User: The target is the DUF6471 domain-containing protein from Burkholderiaceae, and the binder is a small helical protein.
Target sequence: MENCWAKLASRAARGMLARQDMSYADLAGELAIIGVPESPRAVEAKIIRGTFRFTFFLQALVASRADCPYQWAGSLFAEEPWQARTARVFGAEMAGQPWLSWRMLSSRLEEIGVTVEHDSLRAQLESGSFSMTLFLQCATVCRFESVYRFLDASSLNRAAVAGASAP
Starting binder sequence: SLSESEEAFLRRAAGRAEAVLKEASSSSSSEEKALLFEDARQSFLNAYDMLEPFFRDDDDGKPISLSDFARLFLDFSSDGSLAEFFREL

Here is the predicted structure of the unmutated complex.
């Protein structure tokens, strides 16, 4: 199912590359240098579809040398597997909201038409296996201001409000 | 006037805030009550952030104030728990 969140994920990645004056082939080369080999065609397909994992977005951010939100830097450049780094980046955003349980986060996501059971939500987010679209949805309902360097708040909010009318 | 999507979002957000506040009122744990109240407050503030640019004052087109938005949010309240909540803000 195509949705506006995948288009937003694609826009975030394309905008990041444009600001760094990088082609998809340039990004593939830089990804290989940091140990994440992907063909230029695979990179393009992931970015255009917008269904890539948040881990891939972070790898692209590092490979492209894009400006990194201050809150992510300690986690993003740690000597750990990429999924662990990804989970810690999400954890850094949630550290500012200690009152939120997984049930509360799942409930906020349902307000914007995203149905995900709270145990499944926790498993994805703690393992670092979640999609960029799930990250954007969490960023919108929790107001992660770090994301605004990649996407304007009005676009995220419009997608969220549109999702609320879905079955 | 509200679009269908805006109305749907408000109904969902108000309904969830009411449910959270009812759970808080029935909880025997002061720590749980505090967490539930904070979630309800943040849910309201999140709803405001998402929708205030789409609401304009009839006279000058400025975005709706937080207090005026709270009154609109109450239109989707099914009981008095949201009204009581806003009196404490």
């Amino acid at each position: 199912m195509e949705n506006c969140w995948a288009k937003l994920a694609s826009r975030a990645a394309r905008g990041m590359l444009a600001r760094q004056d990088m082609s998809y082939a340039d990004l593939a080369g830089e990804l290989a240098i940091i140990g994440v080999p992907e063909s230029p065609r695979a990179v393009e397909a992931k970015i255009i579809r917008g269904t890539f994992r948040f881990t891939f977005f972070l790898q692209a951010l590092v490979a492209s040398r894009a400006d990194c939100p201050y809150q992510w830097a300690g986690s993003l450049f740690a000597e750990e597997p990429w999924q662990a780094r990804t989970a810690r980046v999400f954890g850094a955003e949630m550290a500012g909201q200690p009152w939120l349980s997984w049930r509360m986060l799942s409930s906020r996501l349902e307000e914007i038409g995203v149905t995900v059971e709270h145990d499944s939500l926790r498993a994805q987010l703690e393992s670092g296996s979640f999609s960029m679209t799930l990250f954007l949805q969490c960023a919108t309902v929790c107001r992660f201001e770090s994301v605004y360097r990649f996407l304007d708040a009005s676009s995220l909010n419009r997608a969220a409000v549109a999702g609320a009318s879905a079955p | 006037s509200l679009s269908e999507s805006e109305e749907a979002f408000l109904r969902r957000a108000a309904g969830r805030a009411e449910a959270v506040l009812k759970e808080a009122s029935s909880s025997s744990s002061s720590e749980e009550k505090a967490l539930l109240f904070e979630d309800a407050r943040q849910s309201f503030l999140n709803a405001y952030d998402m929708l205030e640019p789409f609401f304009r004052d009839d006279d000058d087109g400025k975005p709706i104030s937080l207090s005026d938005f709270a009154r609109l949010f109450l239109d989707f309240s099914s009981d008095g728990s949201l009204a009581e909540f806003f009196r404490e803000l």
Everything here is computed, the structures as well as the outcomes, which rest on a model's score for the interface and not on any measurement. Take the first variant: Arg12 to Glu, Glu38 to Asp, Gln42 to Pro and Asn46 to Gly, all in the binder. How does it compare with the starting design?

Expert: Predicted affinity is much lower, so the starting design remains the parent. There, the binder's Arg12, in helix 1, hydrogen-bonds to the target's backbone at Glu110, Ala164 and Ala166 and lies against Glu111. In helix 2, Glu38 and Gln42 rest on the target's Trp99, and Asn46 on its Arg143. The variant gives no reliable bound structure, so its new contacts can't be read. Placing a negative charge at 12, beside the target's Glu110 and Glu111, is a likely problem, but the four substitutions are not separated.

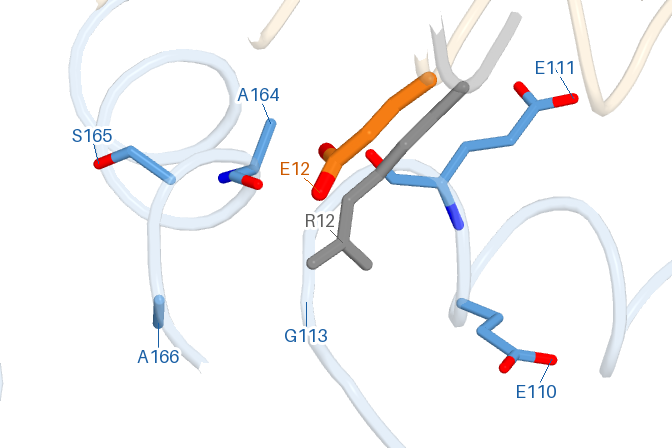
Arg12 to Glu laid onto the parent's pose, with the old side chain in gray, the new one in orange and the target's Glu110, Glu111, Gly113, Ala164, Ser165 and Ala166 in blue. Here and below, any dashes link polar atoms that lie close in one sampled model; the description keeps to bonds found in a majority of the models.

User: Next, Phe9 to Tyr alone, in helix 1. Phe9 sits against the target's Ile112 and Ala164. Does a hydroxyl on that ring help or hurt?

Expert: It helps: predicted affinity is higher, and this variant becomes the parent. Tyr9 keeps Ile112 and Ala164 and also touches the target's Glu111. The binder's Met50 and Phe54 now reach Val161 as well. A plausible reason is that tyrosine stays aromatic while offering a polar group near an acidic residue, though no hydrogen bond is predicted.

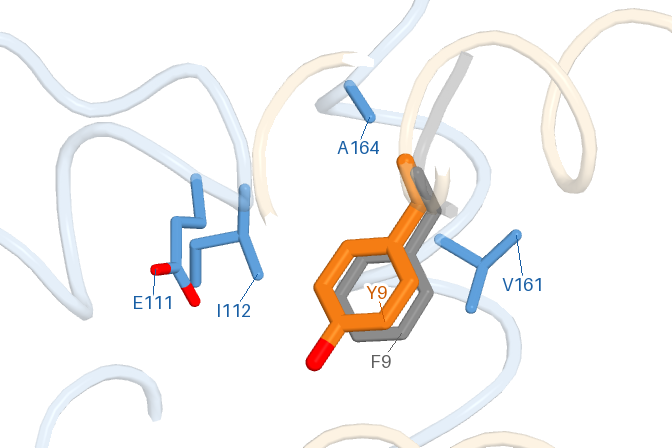
Phe9 to Tyr, shown with the target's Glu111, Ile112, Val161 and Ala164.

User: Met50, in helix 2, covers the target's Thr140, Asn157, Ala160 and Val161, and its own backbone hydrogen-bonds to Asn157. What does Met50 to His do?

Expert: Predicted affinity is lower, and the parent stays. His50 still meets Asn157 and Ala160 but loses Thr140, Val161 and the backbone hydrogen bond. Elsewhere, the binder's Ser43 gains a hydrogen bond to the target's Glu111 and Asn46 gains one to Arg143, while Asp49 no longer rests on Arg143. The smaller reach of histidine probably costs more than those gains return.

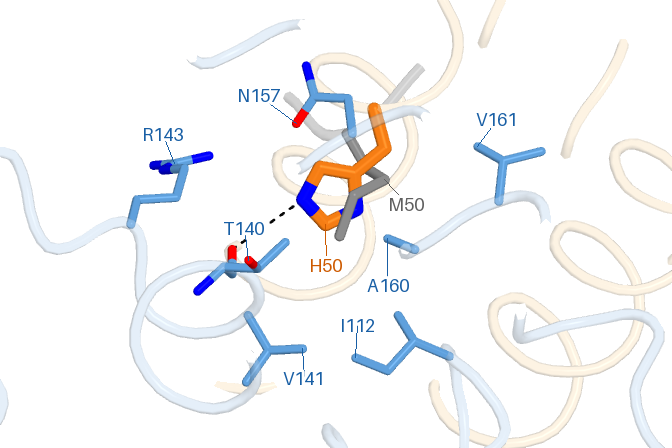
Met50 to His, shown with the target's Ile112, Thr140, Val141, Arg143, Asn157, Ala160 and Val161.

User: What about Met50 to Arg, made together with Glu6 to Gln in helix 1?

Expert: Predicted affinity is higher, and the pair is carried forward as the new parent. Arg50 hydrogen-bonds to the target's backbone at Thr140 and still lies on Asn157 and Ala160, though it gives up Val161. Position 6 is only at the fringe of Val161 before and after. The binder's Arg16 also gains a hydrogen bond to Ser107. Arginine's length and polarity may suit this mixed surface, but the pair was not split, so Gln6 could contribute too.

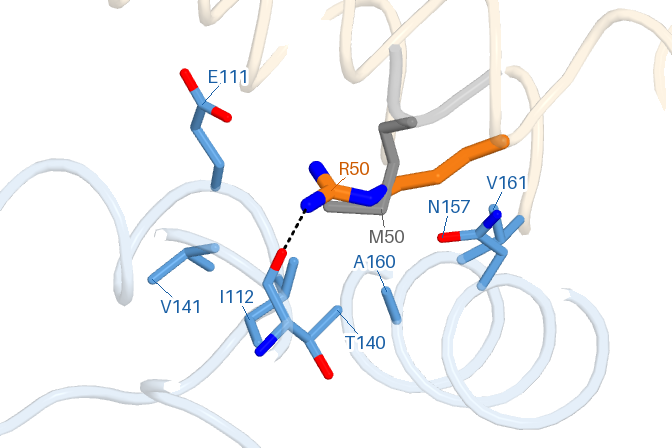
Met50 to Arg, shown with the target's Glu111, Ile112, Thr140, Val141, Asn157, Ala160 and Val161.

User: Gln42, in helix 2, is now only marginally near the target's Arg108. Does Gln42 to Glu find a use for that positive charge?

Expert: No, predicted affinity is much lower, and the parent stays. The binder is modelled in a different place on the target. There Glu42 forms a salt bridge with the target's Lys46 and touches Ala42, but it also lies near Glu38 of the target, a like charge. The contacts don't show why one substitution would move the whole binder.

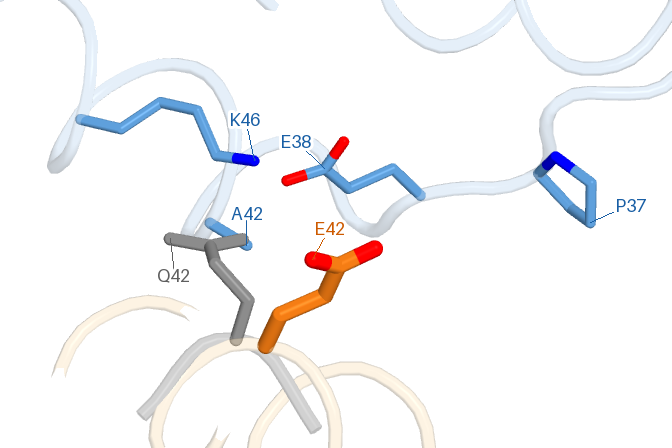
Gln42 to Glu, with the old binder laid onto the new pose, shown with the target's Pro37, Glu38, Ala42 and Lys46.

User: Leu35, also in helix 2, rests on the target's Trp99. How does Leu35 to Met fare?

Expert: Predicted affinity is about the same, so the parent stays. Met35 still rests on Trp99. The binder's Glu38 and Gln42 touch Trp99 too, and Gln42 gains a hydrogen bond to Arg108, yet the prediction doesn't reward these additions. One flexible, nonpolar side chain seems to stand in for the other.

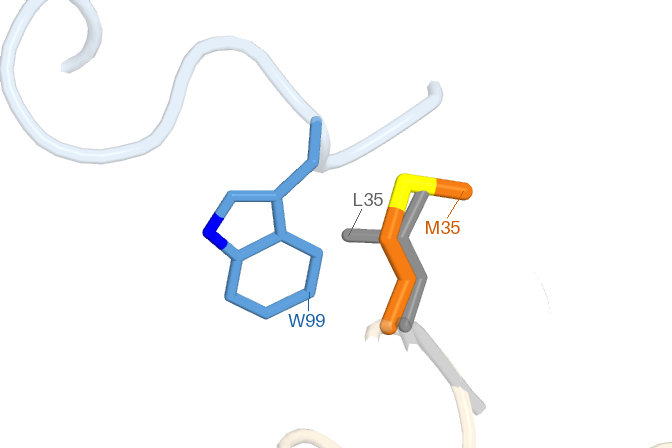
Leu35 to Met, shown with the target's Trp99.

User: Arg16, in helix 1, has a salt bridge with the target's Glu111 and a hydrogen bond to Ser107, but lies close to Arg108, a like charge. Is Arg16 to Asn an improvement?

Expert: Not here: predicted affinity is lower, and the parent stays. Asn16 hydrogen-bonds to Glu110, Glu111 and the target's backbone at Ser107, but the salt bridge is gone. The binder's Leu35 also loses Trp99, and Arg50 comes close to Arg143, another like charge. Losing a charge opposite acidic residues is a reasonable explanation in this parent.

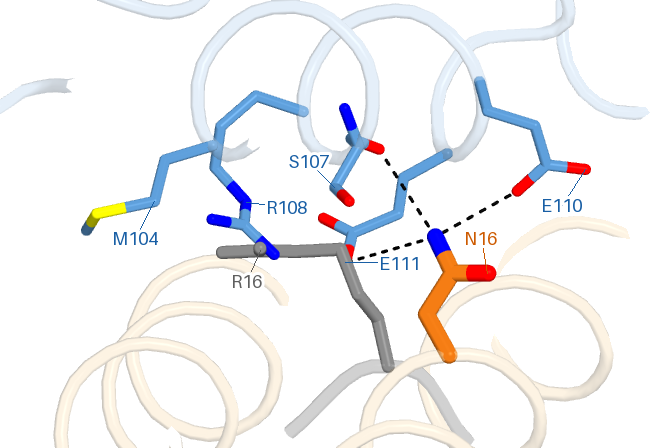
Arg16 to Asn, shown with the target's Met104, Ser107, Arg108, Glu110 and Glu111.

User: Now Arg12 to Lys in helix 1, with Asn46 to Leu in helix 2. Arg12 still holds the target's backbone at Glu110, Ala164 and Ala166, and Asn46 hydrogen-bonds to Arg143. What is the result?

Expert: Predicted affinity is lower, and the parent is unchanged. Lys12 keeps the backbone hydrogen bond at Ala164 but loses those at Glu110 and Ala166. Leu46 lies against Arg143 in place of the hydrogen bond, and the binder's Ala8 no longer touches Ala164. Lysine has fewer hydrogen-bonding groups than arginine, which may matter, but this variant can't say which substitution is to blame.

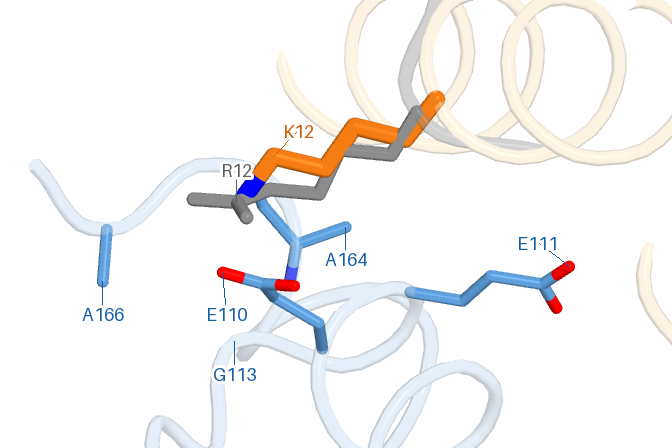
Arg12 to Lys, shown with the target's Glu110, Glu111, Gly113, Ala164 and Ala166.

User: Ser5, near the start of helix 1, touches the target's Val161 and hydrogen-bonds to Ser165. What does Ser5 to Ala cost?

Expert: Almost nothing: predicted affinity is about the same, and the parent stays. Ala5 keeps Val161 and loses the hydrogen bond to Ser165. The binder's Ala8 loses Ala164, while Asn46 gains a hydrogen bond to the target's backbone at Val141. The hydrogen bond to Ser165 appears to add little in this model.

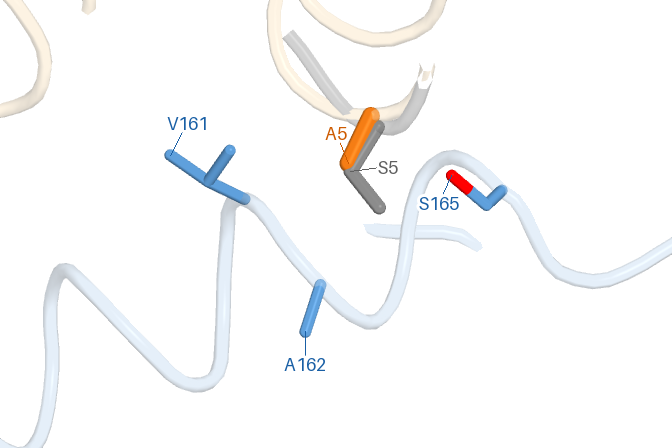
Ser5 to Ala, shown with the target's Val161, Ala162 and Ser165.

User: Consider a larger change along helix 2: Leu35 to Ala, Asp39 to Phe, Asn46 to Leu and Phe54 to Met. Asp39 has a salt bridge with the target's Arg108, so that would go. Does the variant suffer?

Expert: It gains: predicted affinity is higher, and all four substitutions pass into the new parent. Phe39 trades the salt bridge for contact with the target's Met104, Ser107 and Arg108. Leu46 lies along Arg108 and Arg143, and Met54 meets Arg158 and Val161, where Phe54 had no steady contact. Ala35 gives up Trp99 and just grazes Met104. More nonpolar surface on this helix may explain the gain, but none of the four can be credited alone.

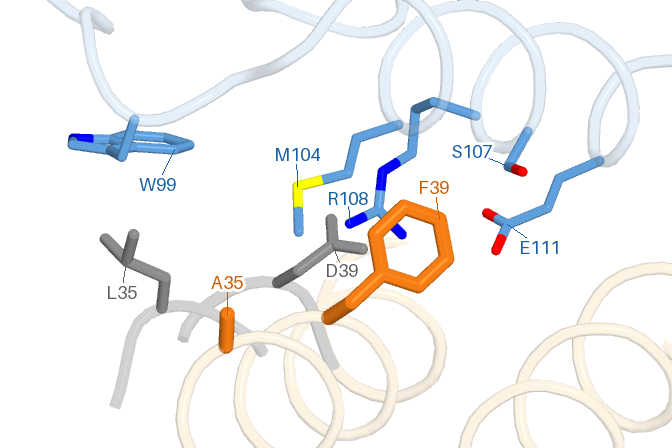
Asp39 to Phe and Leu35 to Ala, shown with the target's Trp99, Met104, Ser107, Arg108 and Glu111.

User: In this parent, the binder's Arg16 has lost Ser107 and instead forms a salt bridge with the target's Glu110. What happens if Arg16 to Asn is tried again?

Expert: This time predicted affinity is higher, and the variant becomes the parent. Asn16 hydrogen-bonds to Glu111 and to the target's backbone at Ser107. The binder's Arg12 now forms the salt bridge with Glu110, so a positive charge still answers that acid. That may be why a substitution that was unfavorable in an earlier parent is favorable in this one: its value depends on its neighbors.

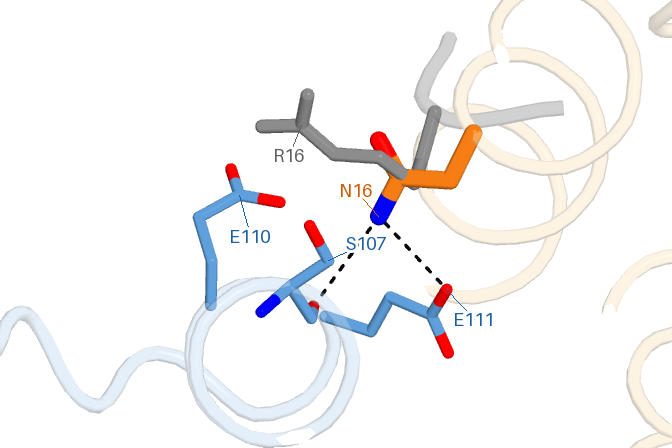
Arg16 to Asn, shown with the target's Ser107, Glu110 and Glu111.

User: Does Arg12 to Lys look different here too? It comes with Lys33 to Arg, in helix 2, where Lys33 has no steady contact with the target.

Expert: Predicted affinity is about the same, so the parent stays. Lys12 keeps Glu111 and the backbone hydrogen bond at Ala164, but loses the salt bridge with Glu110 and the backbone hydrogen bonds at Glu110 and Ala166. Arg33 has no steady contact either. The contacts don't explain why so much can be lost at 12 without a predicted penalty; retaining a positive charge near the acids may help.

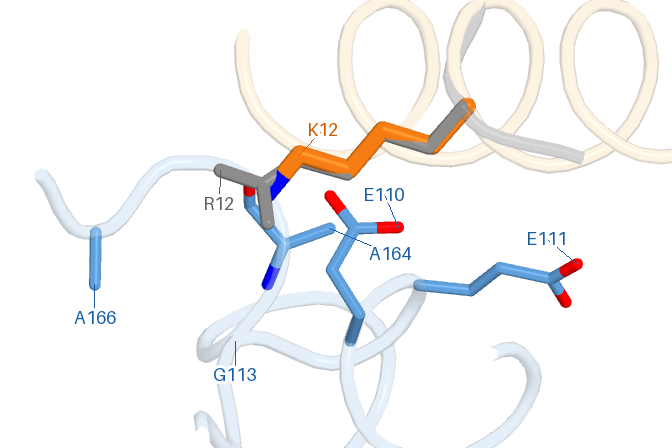
Arg12 to Lys, shown with the target's Glu110, Glu111, Gly113, Ala164 and Ala166.

User: And if position 12 loses its charge altogether? The variant is Ser5 to Glu, Gln6 to Phe and Arg12 to Met in helix 1, plus Ser43 to Leu in helix 2, where Ser43 hydrogen-bonds to the target's Arg108.

Expert: Predicted affinity is much lower, and the parent stays. The model settles on no dependable bound arrangement, so no new contacts can be described. Methionine can't replace Arg12's salt bridge or side-chain hydrogen bonds, which is a likely part of the loss. The other three substitutions may share in it.

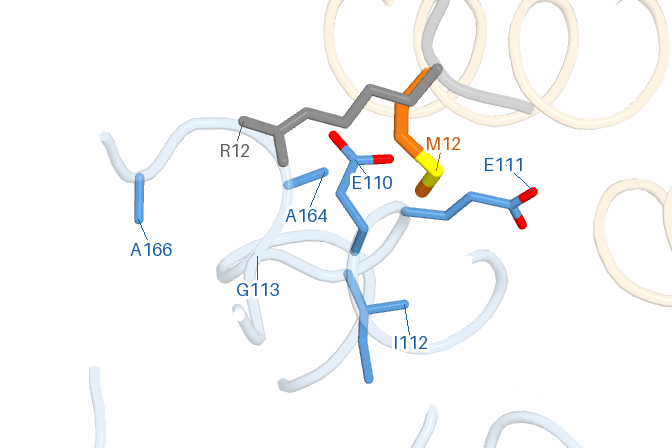
Arg12 to Met laid onto the parent's pose, shown with the target's Glu110, Glu111, Ile112, Gly113, Ala164 and Ala166.

User: Gln42 to Glu returns, now with Ser43 to Gly. In this parent Gln42 rests on the target's Trp99. Does the binder stay in place?

Expert: It does, and predicted affinity is about the same, so the parent is kept. Glu42 still rests on Trp99 and adds a salt bridge with Arg143, while Gly43 loses the hydrogen bond to Arg108. The gain and the loss may offset each other. Glutamate at 42 is therefore tolerated in this setting, unlike in the earlier parent.

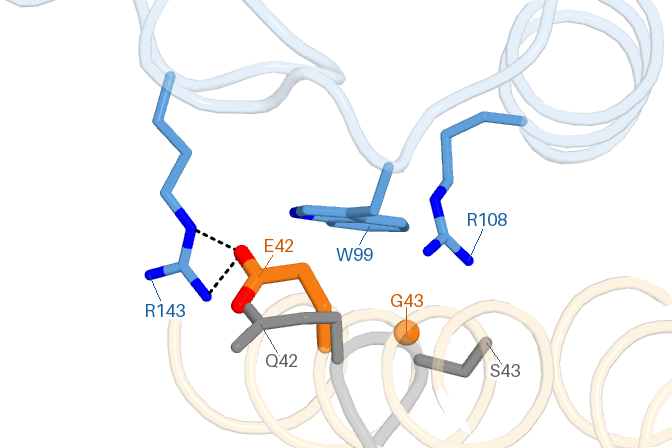
Gln42 to Glu and Ser43 to Gly, shown with the target's Trp99, Arg108 and Arg143.

User: Ala13, in helix 1, only skims the target's Glu111. Could Ala13 to His make a real contact there?

Expert: It makes the contact, yet predicted affinity is much lower, and the parent stays. His13 hydrogen-bonds to Glu111 and lies against it. Meanwhile the binder's Phe39 loses its backbone hydrogen bond to Arg108, Ser43 loses its hydrogen bond to the same residue, and Arg50 leaves Ala160. The bulkier side chain may disturb the fit between the surfaces, though these losses alone hardly account for so large a drop.

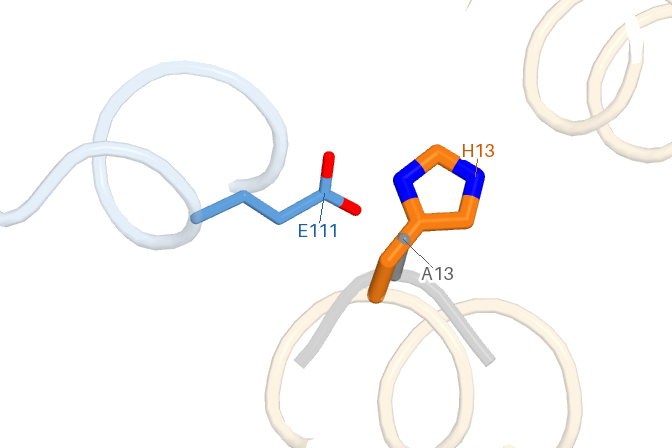
Ala13 to His, shown with the target's Glu111.

User: Asp75 lies in helix 3, with no steady contact with the target. Does Asp75 to Ser matter?

Expert: Very little: predicted affinity is about the same, and the parent stays. Ser75 makes no steady contact either. The binder's Arg12 no longer lies against Glu110, but the prediction hardly registers it. A substitution away from the interface would be expected to have a small direct effect.

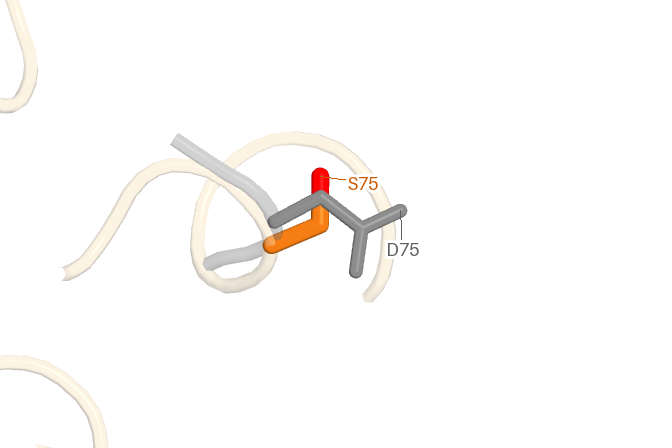
Asp75 to Ser, with no target residue close enough to be drawn.

User: Leu46 now touches the target's Val141 and Arg143. Would an acid do better beside that arginine? The variant is Leu46 to Asp, with Ala8 to Gly in helix 1, where Ala8 rests on Ala164 and Ser165.

Expert: Predicted affinity is lower, and the parent stays. Asp46 does form salt bridges with Arg108 and Arg143, but Val141 is lost. Gly8 hardly meets Ala164, and the binder's Phe39 loses Trp99 and Leu100. The new salt bridges seem not to repay the lost nonpolar contact, though the two substitutions can't be judged separately.

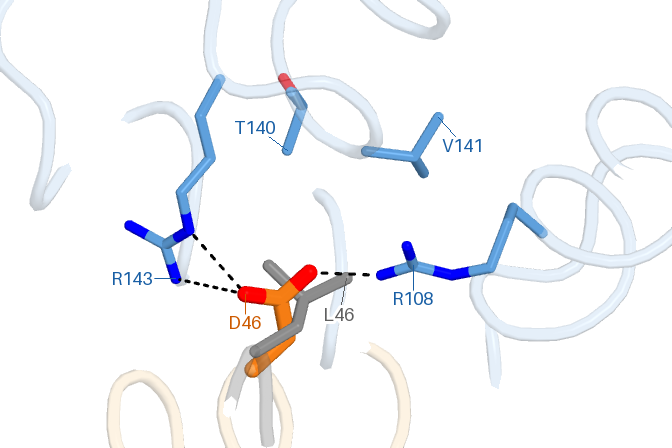
Leu46 to Asp, shown with the target's Arg108, Thr140, Val141 and Arg143.

User: Arg12 to Lys again, this time with Phe86 to Trp in helix 4, where Phe86 has no steady contact with the target. What changes?

Expert: Predicted affinity is about the same, so the parent stays. Lys12 keeps the salt bridge with Glu110, its place against Glu111 and the backbone hydrogen bond at Ala164, but not the backbone hydrogen bonds at Glu110 and Ala166. Trp86 makes no steady contact. Keeping the positive charge fits with lysine being tolerated here.

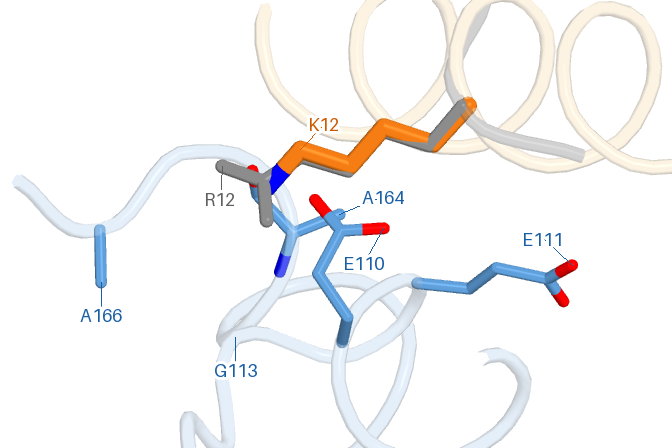
Arg12 to Lys, shown with the target's Glu110, Glu111, Gly113, Ala164 and Ala166.

User: Which design stands as the best, and what has changed in it since the start?

Expert: The best is the parent that took Arg16 to Asn. It also carries Glu6 to Gln, Phe9 to Tyr, Leu35 to Ala, Asp39 to Phe, Asn46 to Leu, Met50 to Arg and Phe54 to Met. Its predicted affinity is much higher than the starting design's, and its modelled interface is confident.
Final binder sequence: SLSESQEAYLRRAAGNAEAVLKEASSSSSSEEKAALFEFARQSFLLAYDRLEPMFRDDDDGKPISLSDFARLFLDFSSDGSLAEFFREL

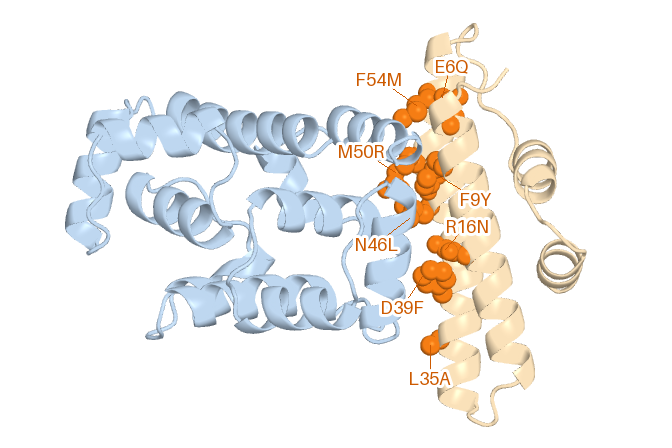
The whole final complex, with the target in pale blue, the binder in pale orange and the side chains that differ from the start as orange spheres.

User: What, then, does this target want from a binder?

Expert: The predictions favor two helices with different tasks. On helix 1, position 12 wants a long, positively charged side chain facing the target's Glu110 and Glu111 and the backbone near Ala164. Arginine is the choice in the best design, and lysine holds up in that setting. Glutamate and methionine at 12 appear only in variants with much lower predicted affinity, always beside other substitutions, so avoiding them is sensible but not proven. Position 9 favors tyrosine over phenylalanine. Position 16 favors asparagine once Arg12 takes over Glu110, but arginine in the earlier parent. Position 13 should stay small, since histidine is strongly disfavored despite its new contact. Position 5 accepts serine or alanine.

On helix 2, the predictions favor nonpolar side chains at 39, 46 and 54, facing the area around the target's Trp99, Met104, Val141 and Val161. That rests on substitutions made together, so each one's share is unknown. Position 50 favors arginine, in a variant that also changed position 6, and disfavors histidine. Position 42 works as glutamine, while glutamate there depends on the surrounding design. The broader lesson is that a new salt bridge or hydrogen bond isn't enough: the predictions favor it only when the rest of the interface stays in place.